A minibinder against an excisionase-family DNA binding domain

The starting design was a 63-residue minibinder that laid two helices against its target, an excisionase-family DNA binding domain from Micrococcaceae.

Target sequence: MRWDGLSVDPKYLEALFAKYPERLTPQDLEEIFGLSRNTVYRWLQTGVIPAYQVEKTWLIARDQVKDWVWENRNTLRKGQTPEVNDEDQP

Starting binder sequence: SPPTEEEIILALRIIILRALAIAFIRKNGSLTPEEAREVRRAIEQNKREFDRARAERERRAAQ

A model of the two together, with the target as the first chain:
Amino acid sequence: MRWDGLSVDPKYLEALFAKYPERLTPQDLEEIFGLSRNTVYRWLQTGVIPAYQVEKTWLIARDQVKDWVWENRNTLRKGQTPEVNDEDQP
Amino acid sequence: SPPTEEEIILALRIIILRALAIAFIRKNGSLTPEEAREVRRAIEQNKREFDRARAERERRAAQ
Repeated sequence: MRWDGLSVDPKYLEALFAKYPERLTPQDLEEIFGLSRNTVYRWLQTGVIPAYQVEKTWLIARDQVKDWVWENRNTLRKGQTPEVNDEDQP
Repeated sequence: SPPTEEEIILALRIIILRALAIAFIRKNGSLTPEEAREVRRAIEQNKREFDRARAERERRAAQ
């Protein structure tokens, strides 16, 4: 079975995020998403990732990020075609 | 045999990366070329690691 054939059971998403404290740091997001620091900060600043900024500090609620991932899971399970997809587009 | 925790985590990372990229493109129009390369490389790396882990699990199950 390929990676996209796994049934997305919410218990696995819960398990992935349960390893982290209720307040995430941007570094935690780097680890969870596998993205660079620069990309995580840019995506926080643009509001793609649900979070709040107070002064120079990011307040990132673990469960809000987890719920956001769950709500968006379907965009990845089927052949939706973003500019970055399985087809190796430049 | 059921997938290992490693396989599941790798699959979830791929799902998360694609969801984030799509959400970013919806909100902002496009990824920068650097971001697109980064996301593509991370997805491909996780796919390779997933395939390796699955093959190992299947090999051990066949013994």

The binder's first helix ran along a largely hydrophobic surface that included target W3, Y12, F33, W68 and L76. Its second helix brought acidic side chains to target S36, T39 and R42. All structures here were computed, and every verdict on binding was a prediction from scoring a modelled interface, not a measurement. Each round made one replacement in the incumbent, the best binder so far.

Round one tried I22L in the first helix, where isoleucine touched target T75 and P82. The score barely moved, and I22 stayed. Leucine traded target P82 for L76, apparently an even exchange.

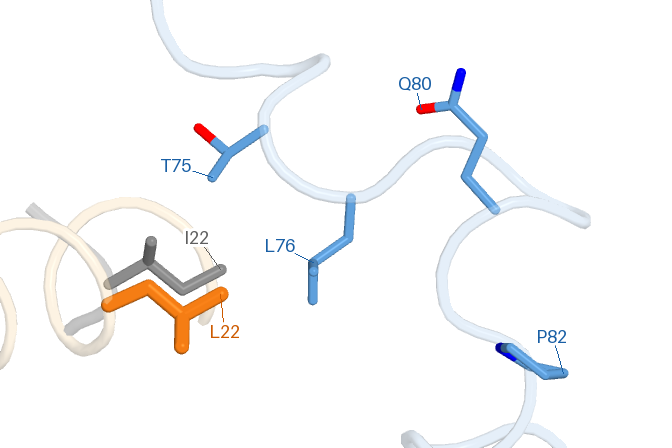
I22L beside target T75, L76 and P82, with the old side chain gray, the new one orange and target residues blue. Only one of the repeated predictions is pictured each time, with dashes for its possible hydrogen bonds; a bond that most other predictions lack is treated as absent in the text.

Round two, R54M, replaced a second-helix arginine that hydrogen-bonded to the backbone of target M1. Predicted binding was about the same, so R54 remained. Methionine found no lasting contact, suggesting that this bond to the chain's end mattered little.

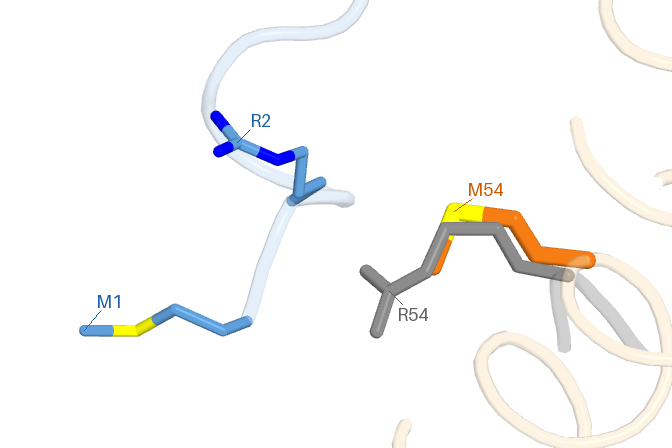
R54M beside target M1 and R2.

Round three made I15K in the first helix, where isoleucine lay against target W3, R73 and L76. The variant was superior by the score and became the incumbent. Lysine kept target W3 and L76, left R73, and hydrogen-bonded to the backbone of L6. Its amine suited an exposed loop carbonyl, which may have contributed, although neighboring contacts also shifted.

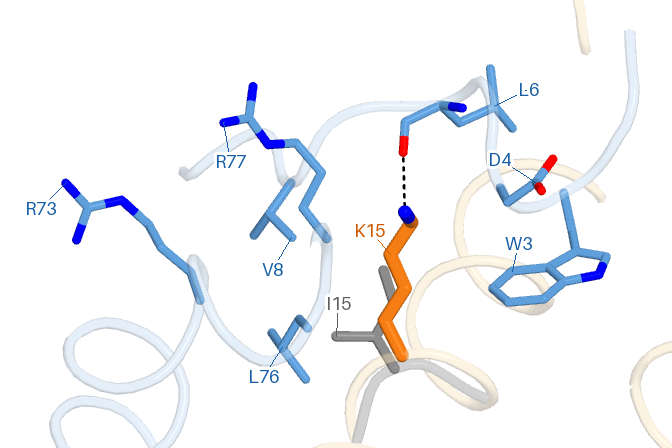
I15K among target W3, L6, R73 and L76.

Round four tested F50W on the second helix, where phenylalanine met target R2, W3 and L6. The model had no clear preference, and F50 was retained. The larger ring reached target M1 but left L6, seemingly relocating its contact without improving it.

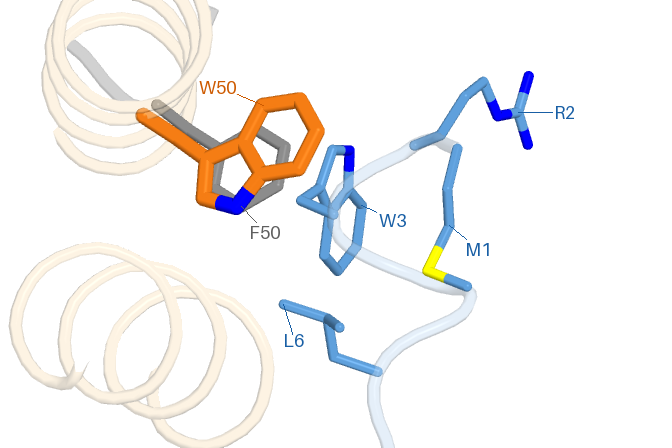
F50W with target M1, R2, W3 and L6.

In round five came R13W. This first-helix arginine hydrogen-bonded to the backbones of target E31 and I32, while sitting near the positive charge of target K19. The result was a predicted loss, and R13 stayed. Tryptophan rested against target L16, I32 and F33, but the bonds disappeared, and binder L12 and L17 lost touch with target L16 and L35, respectively. Those costs probably outweighed any relief from charge repulsion.

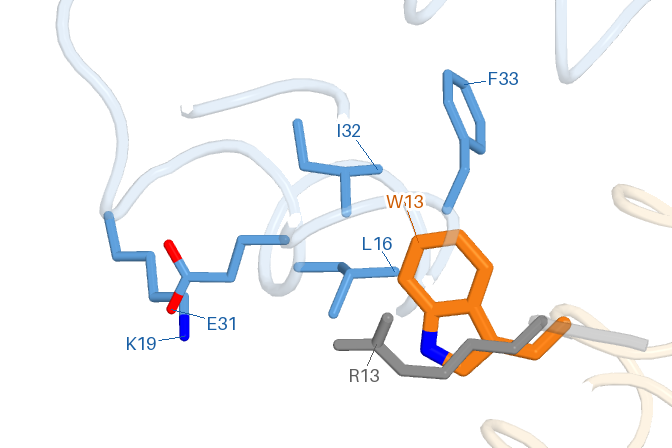
R13W with target L16, K19, E31, I32 and F33.

Round six, I14L, altered a first-helix residue that leaned on target W3. It was predicted to diminish binding and was dropped. Leucine touched the same tryptophan, so the contacts did not explain the difference.

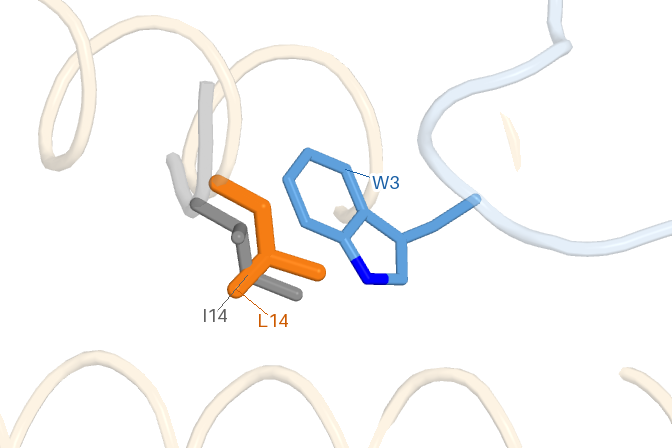
I14L next to target W3.

Round seven introduced V39R on the second helix, where valine contacted target W43 and V84. This variant was far inferior by the score, and V39 remained. Arginine held no stable contact, and binder R13 lost its bond to target I32. A long, charged side chain was probably a poor match for a spot that had held a small hydrophobic one.

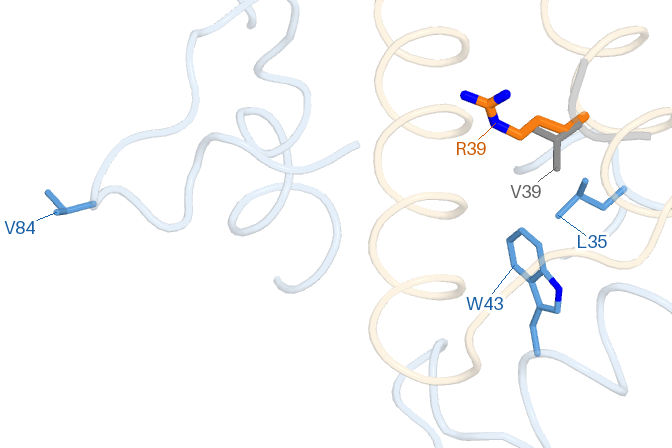
V39R near target L35, W43 and V84.

Round eight tried K15M, replacing the lysine that touched target W3 and L76 and bonded to the L6 backbone. By the model, the variant was less likely to bind, so lysine stayed. Methionine touched target W3, V8 and L76 but could not donate the hydrogen bond, and its packing apparently did not compensate.

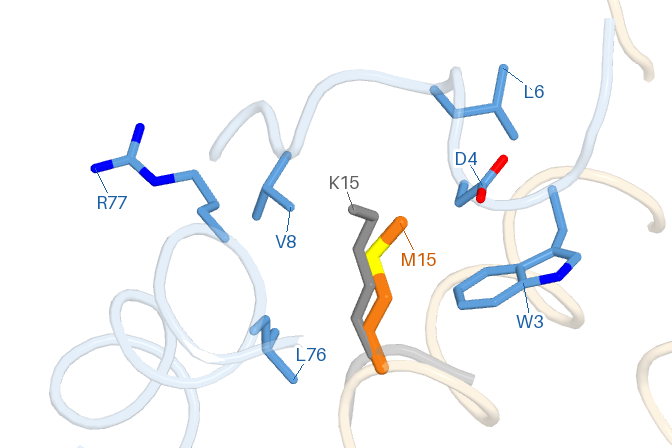
K15M among target W3, L6, V8 and L76.

Round nine made E38D. This second-helix glutamate lay against target L35, S36 and T39, hydrogen-bonding to the latter two. A predicted gain followed, and D38 was carried forward. Aspartate preserved the bonds, including the one to the backbone of target S36. Being shorter, it may have given up less flexibility to make them.

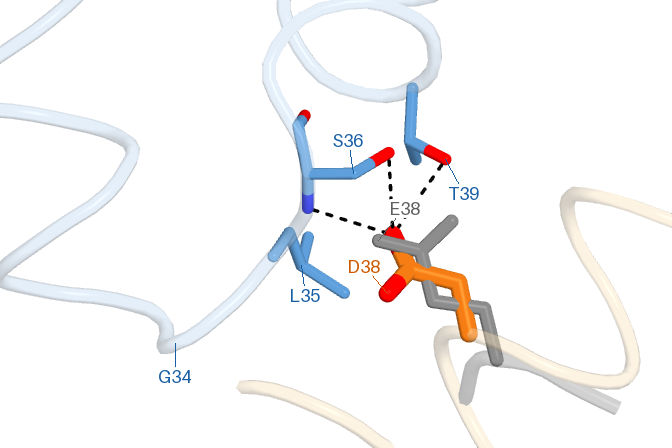
E38D beside target L35, S36 and T39.

Round ten tested I8H, early in the first helix, where isoleucine touched target Y12. The replacement was predicted to boost binding and joined the incumbent. Histidine contacted both target Y12 and L6, and bridging that helix and loop plausibly helped.

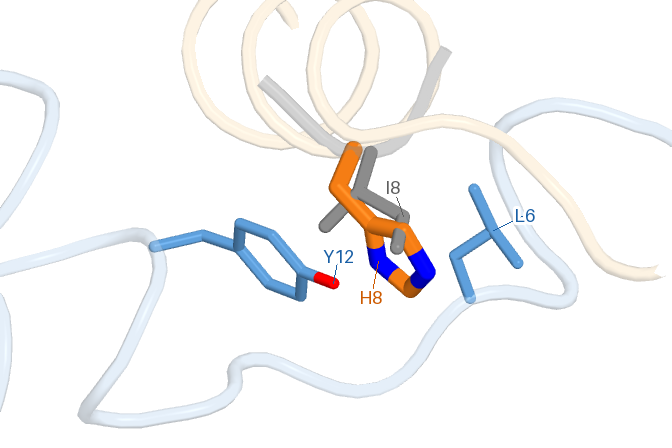
I8H with target L6 and Y12.

Round eleven, A19I, enlarged a first-helix alanine whose only partner at that stage was target L76. The variant proved superior by the score and took over as incumbent. Isoleucine reached target W68, N72 and R73 as well as L76, probably filling space that alanine had left open.

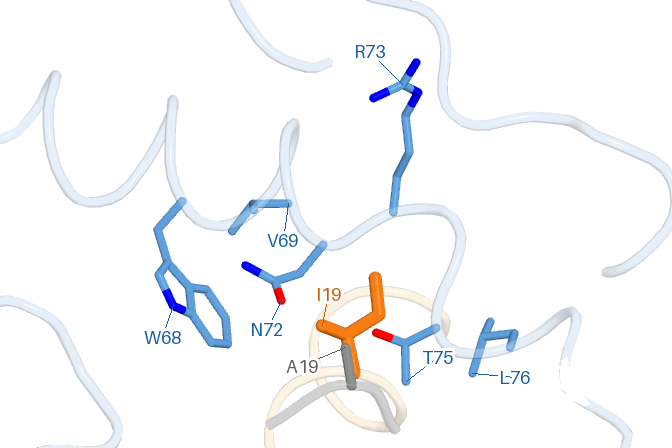
A19I among target W68, N72, R73 and L76.

Round twelve made I19W, replacing that same isoleucine against target W68, N72, R73 and L76. Predicted binding held level, and I19 stayed. Tryptophan added target V8 and V69 but left W68, while binder L12 and A23 lost contacts of their own. The extra bulk seemed to gain surface at its neighbors' expense.

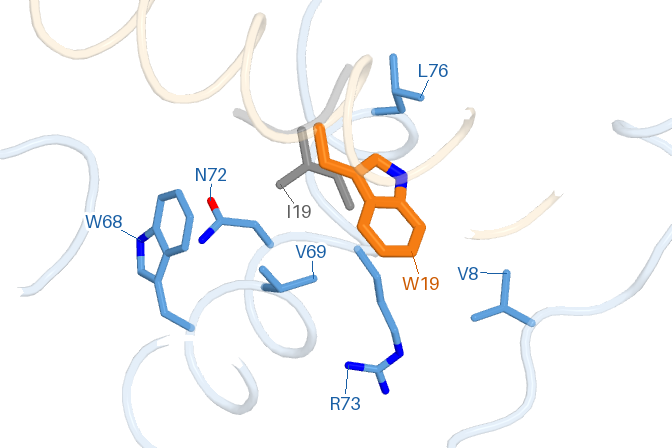
I19W among target V8, W68, V69, N72, R73 and L76.

Round thirteen tried K15F, again replacing the lysine that met target W3, L76 and the L6 backbone. The two designs were comparable by the score, and lysine was kept. Phenylalanine lay against target V8, R73 and L76, while binder I19 picked up target V69 and T75. In this newer background, packing may have made up for the missing hydrogen bond.

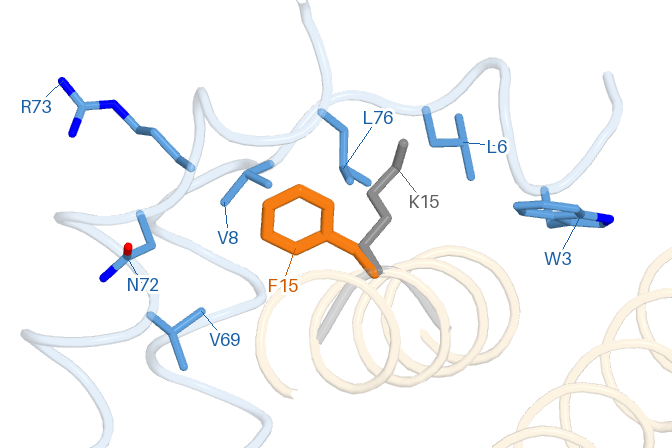
K15F with target W3, L6, V8, R73 and L76.

In round fourteen, F24A removed a first-helix ring that contacted target W43, T46 and V48. The model rated the variant more likely to bind, making it the incumbent. Alanine still touched target W43 and V48. Binder K27 now reached target V48, binder N28 hydrogen-bonded to target T46, and binder E34 formed a salt bridge with target R42. Despite some lost packing elsewhere, removing the ring may have let these neighbors settle closer.

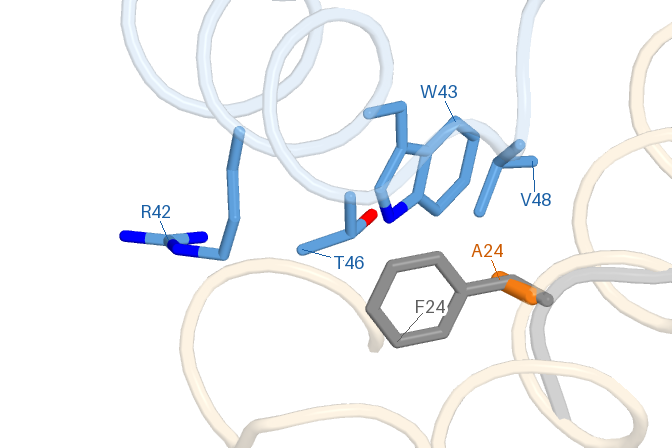
F24A near target R42, W43, T46 and V48.

Round fifteen tested K15R. By then, the lysine rested on target V8 while still bonding to the L6 backbone. There was no clear predicted gain or loss, so K15 remained. Arginine kept both interactions and also touched target L76, suggesting that either long donor could serve.

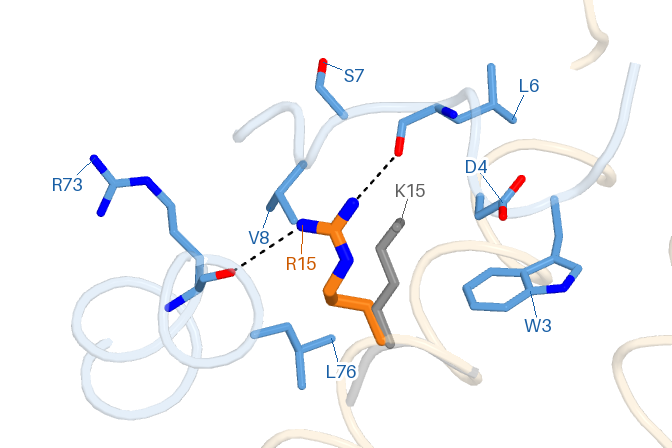
K15R beside target L6, V8 and L76.

Round sixteen, R41S, shortened a second-helix residue that hydrogen-bonded to the backbone of target G34. The score was essentially unchanged, and R41 stayed. Serine made no persistent contact, while binder R18 gained a bond to target T81. The original bond was perhaps dispensable, or its loss was offset.

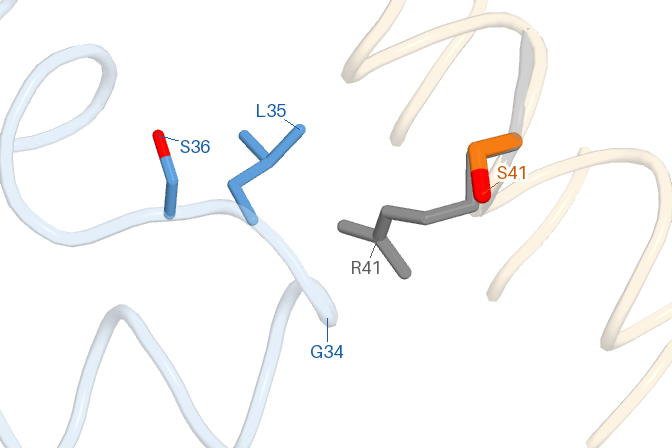
R41S near target G34, L35 and S36.

Round seventeen made H8Q, where histidine spanned target L6 and Y12. The variant was about as likely to bind, by the model, and H8 was retained. Glutamine touched the same pair, so reaching both probably mattered more than having a ring.

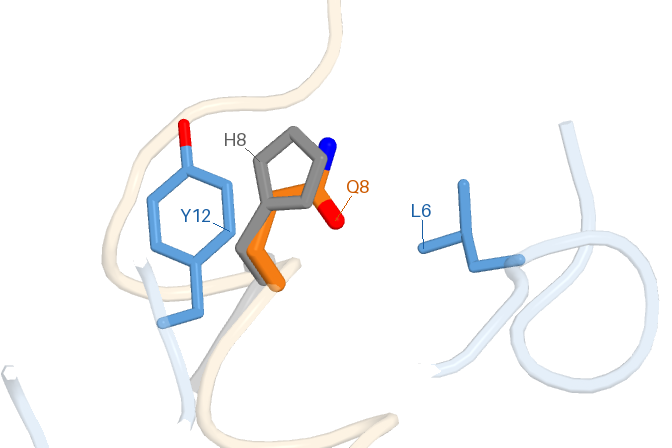
H8Q with target L6 and Y12.

The best design in the series carried I15K, E38D, I8H, A19I and F24A. It was far superior to the start by the score, and its interface was predicted with confidence.

Final binder sequence: SPPTEEEHILALRIKILRILAIAAIRKNGSLTPEEARDVRRAIEQNKREFDRARAERERRAAQ

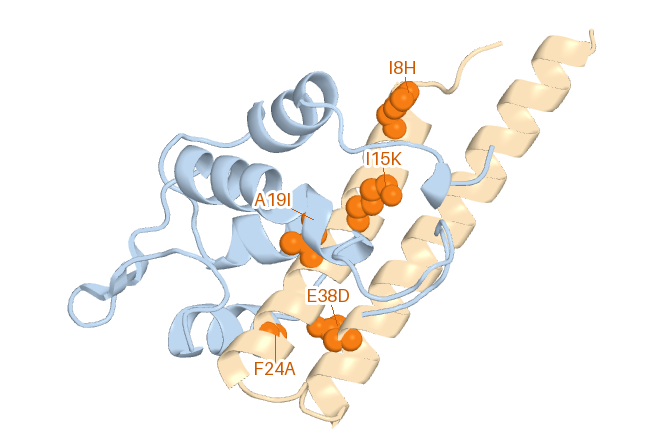
The final complex, with the target pale blue, the binder pale orange and side chains that differ from the start as orange spheres.

Against this target, the predictions favored a first helix with a hydrophobic face, including binder L12, I16 and L20, laid across target L16, F33 and W68. Along that helix, they preferred histidine or glutamine at position 8, isoleucine over leucine at 14, isoleucine or tryptophan over alanine at 19, and alanine over phenylalanine at 24. Arginine was favored at binder position 13, bonding to the target backbone. Position 15 suited lysine or arginine reaching the backbone of target L6, although phenylalanine did as well without that bond.

On the second helix, the predictions favored a short acid at binder position 38, facing target S36 and T39, and a compact hydrophobic residue at 39, against target W43. Binder positions 22, 41, 50 and 54 tolerated the replacements tried. The choices to avoid, by the model, were tryptophan at 13, leucine at 14, methionine or isoleucine at 15 and, above all, arginine at 39.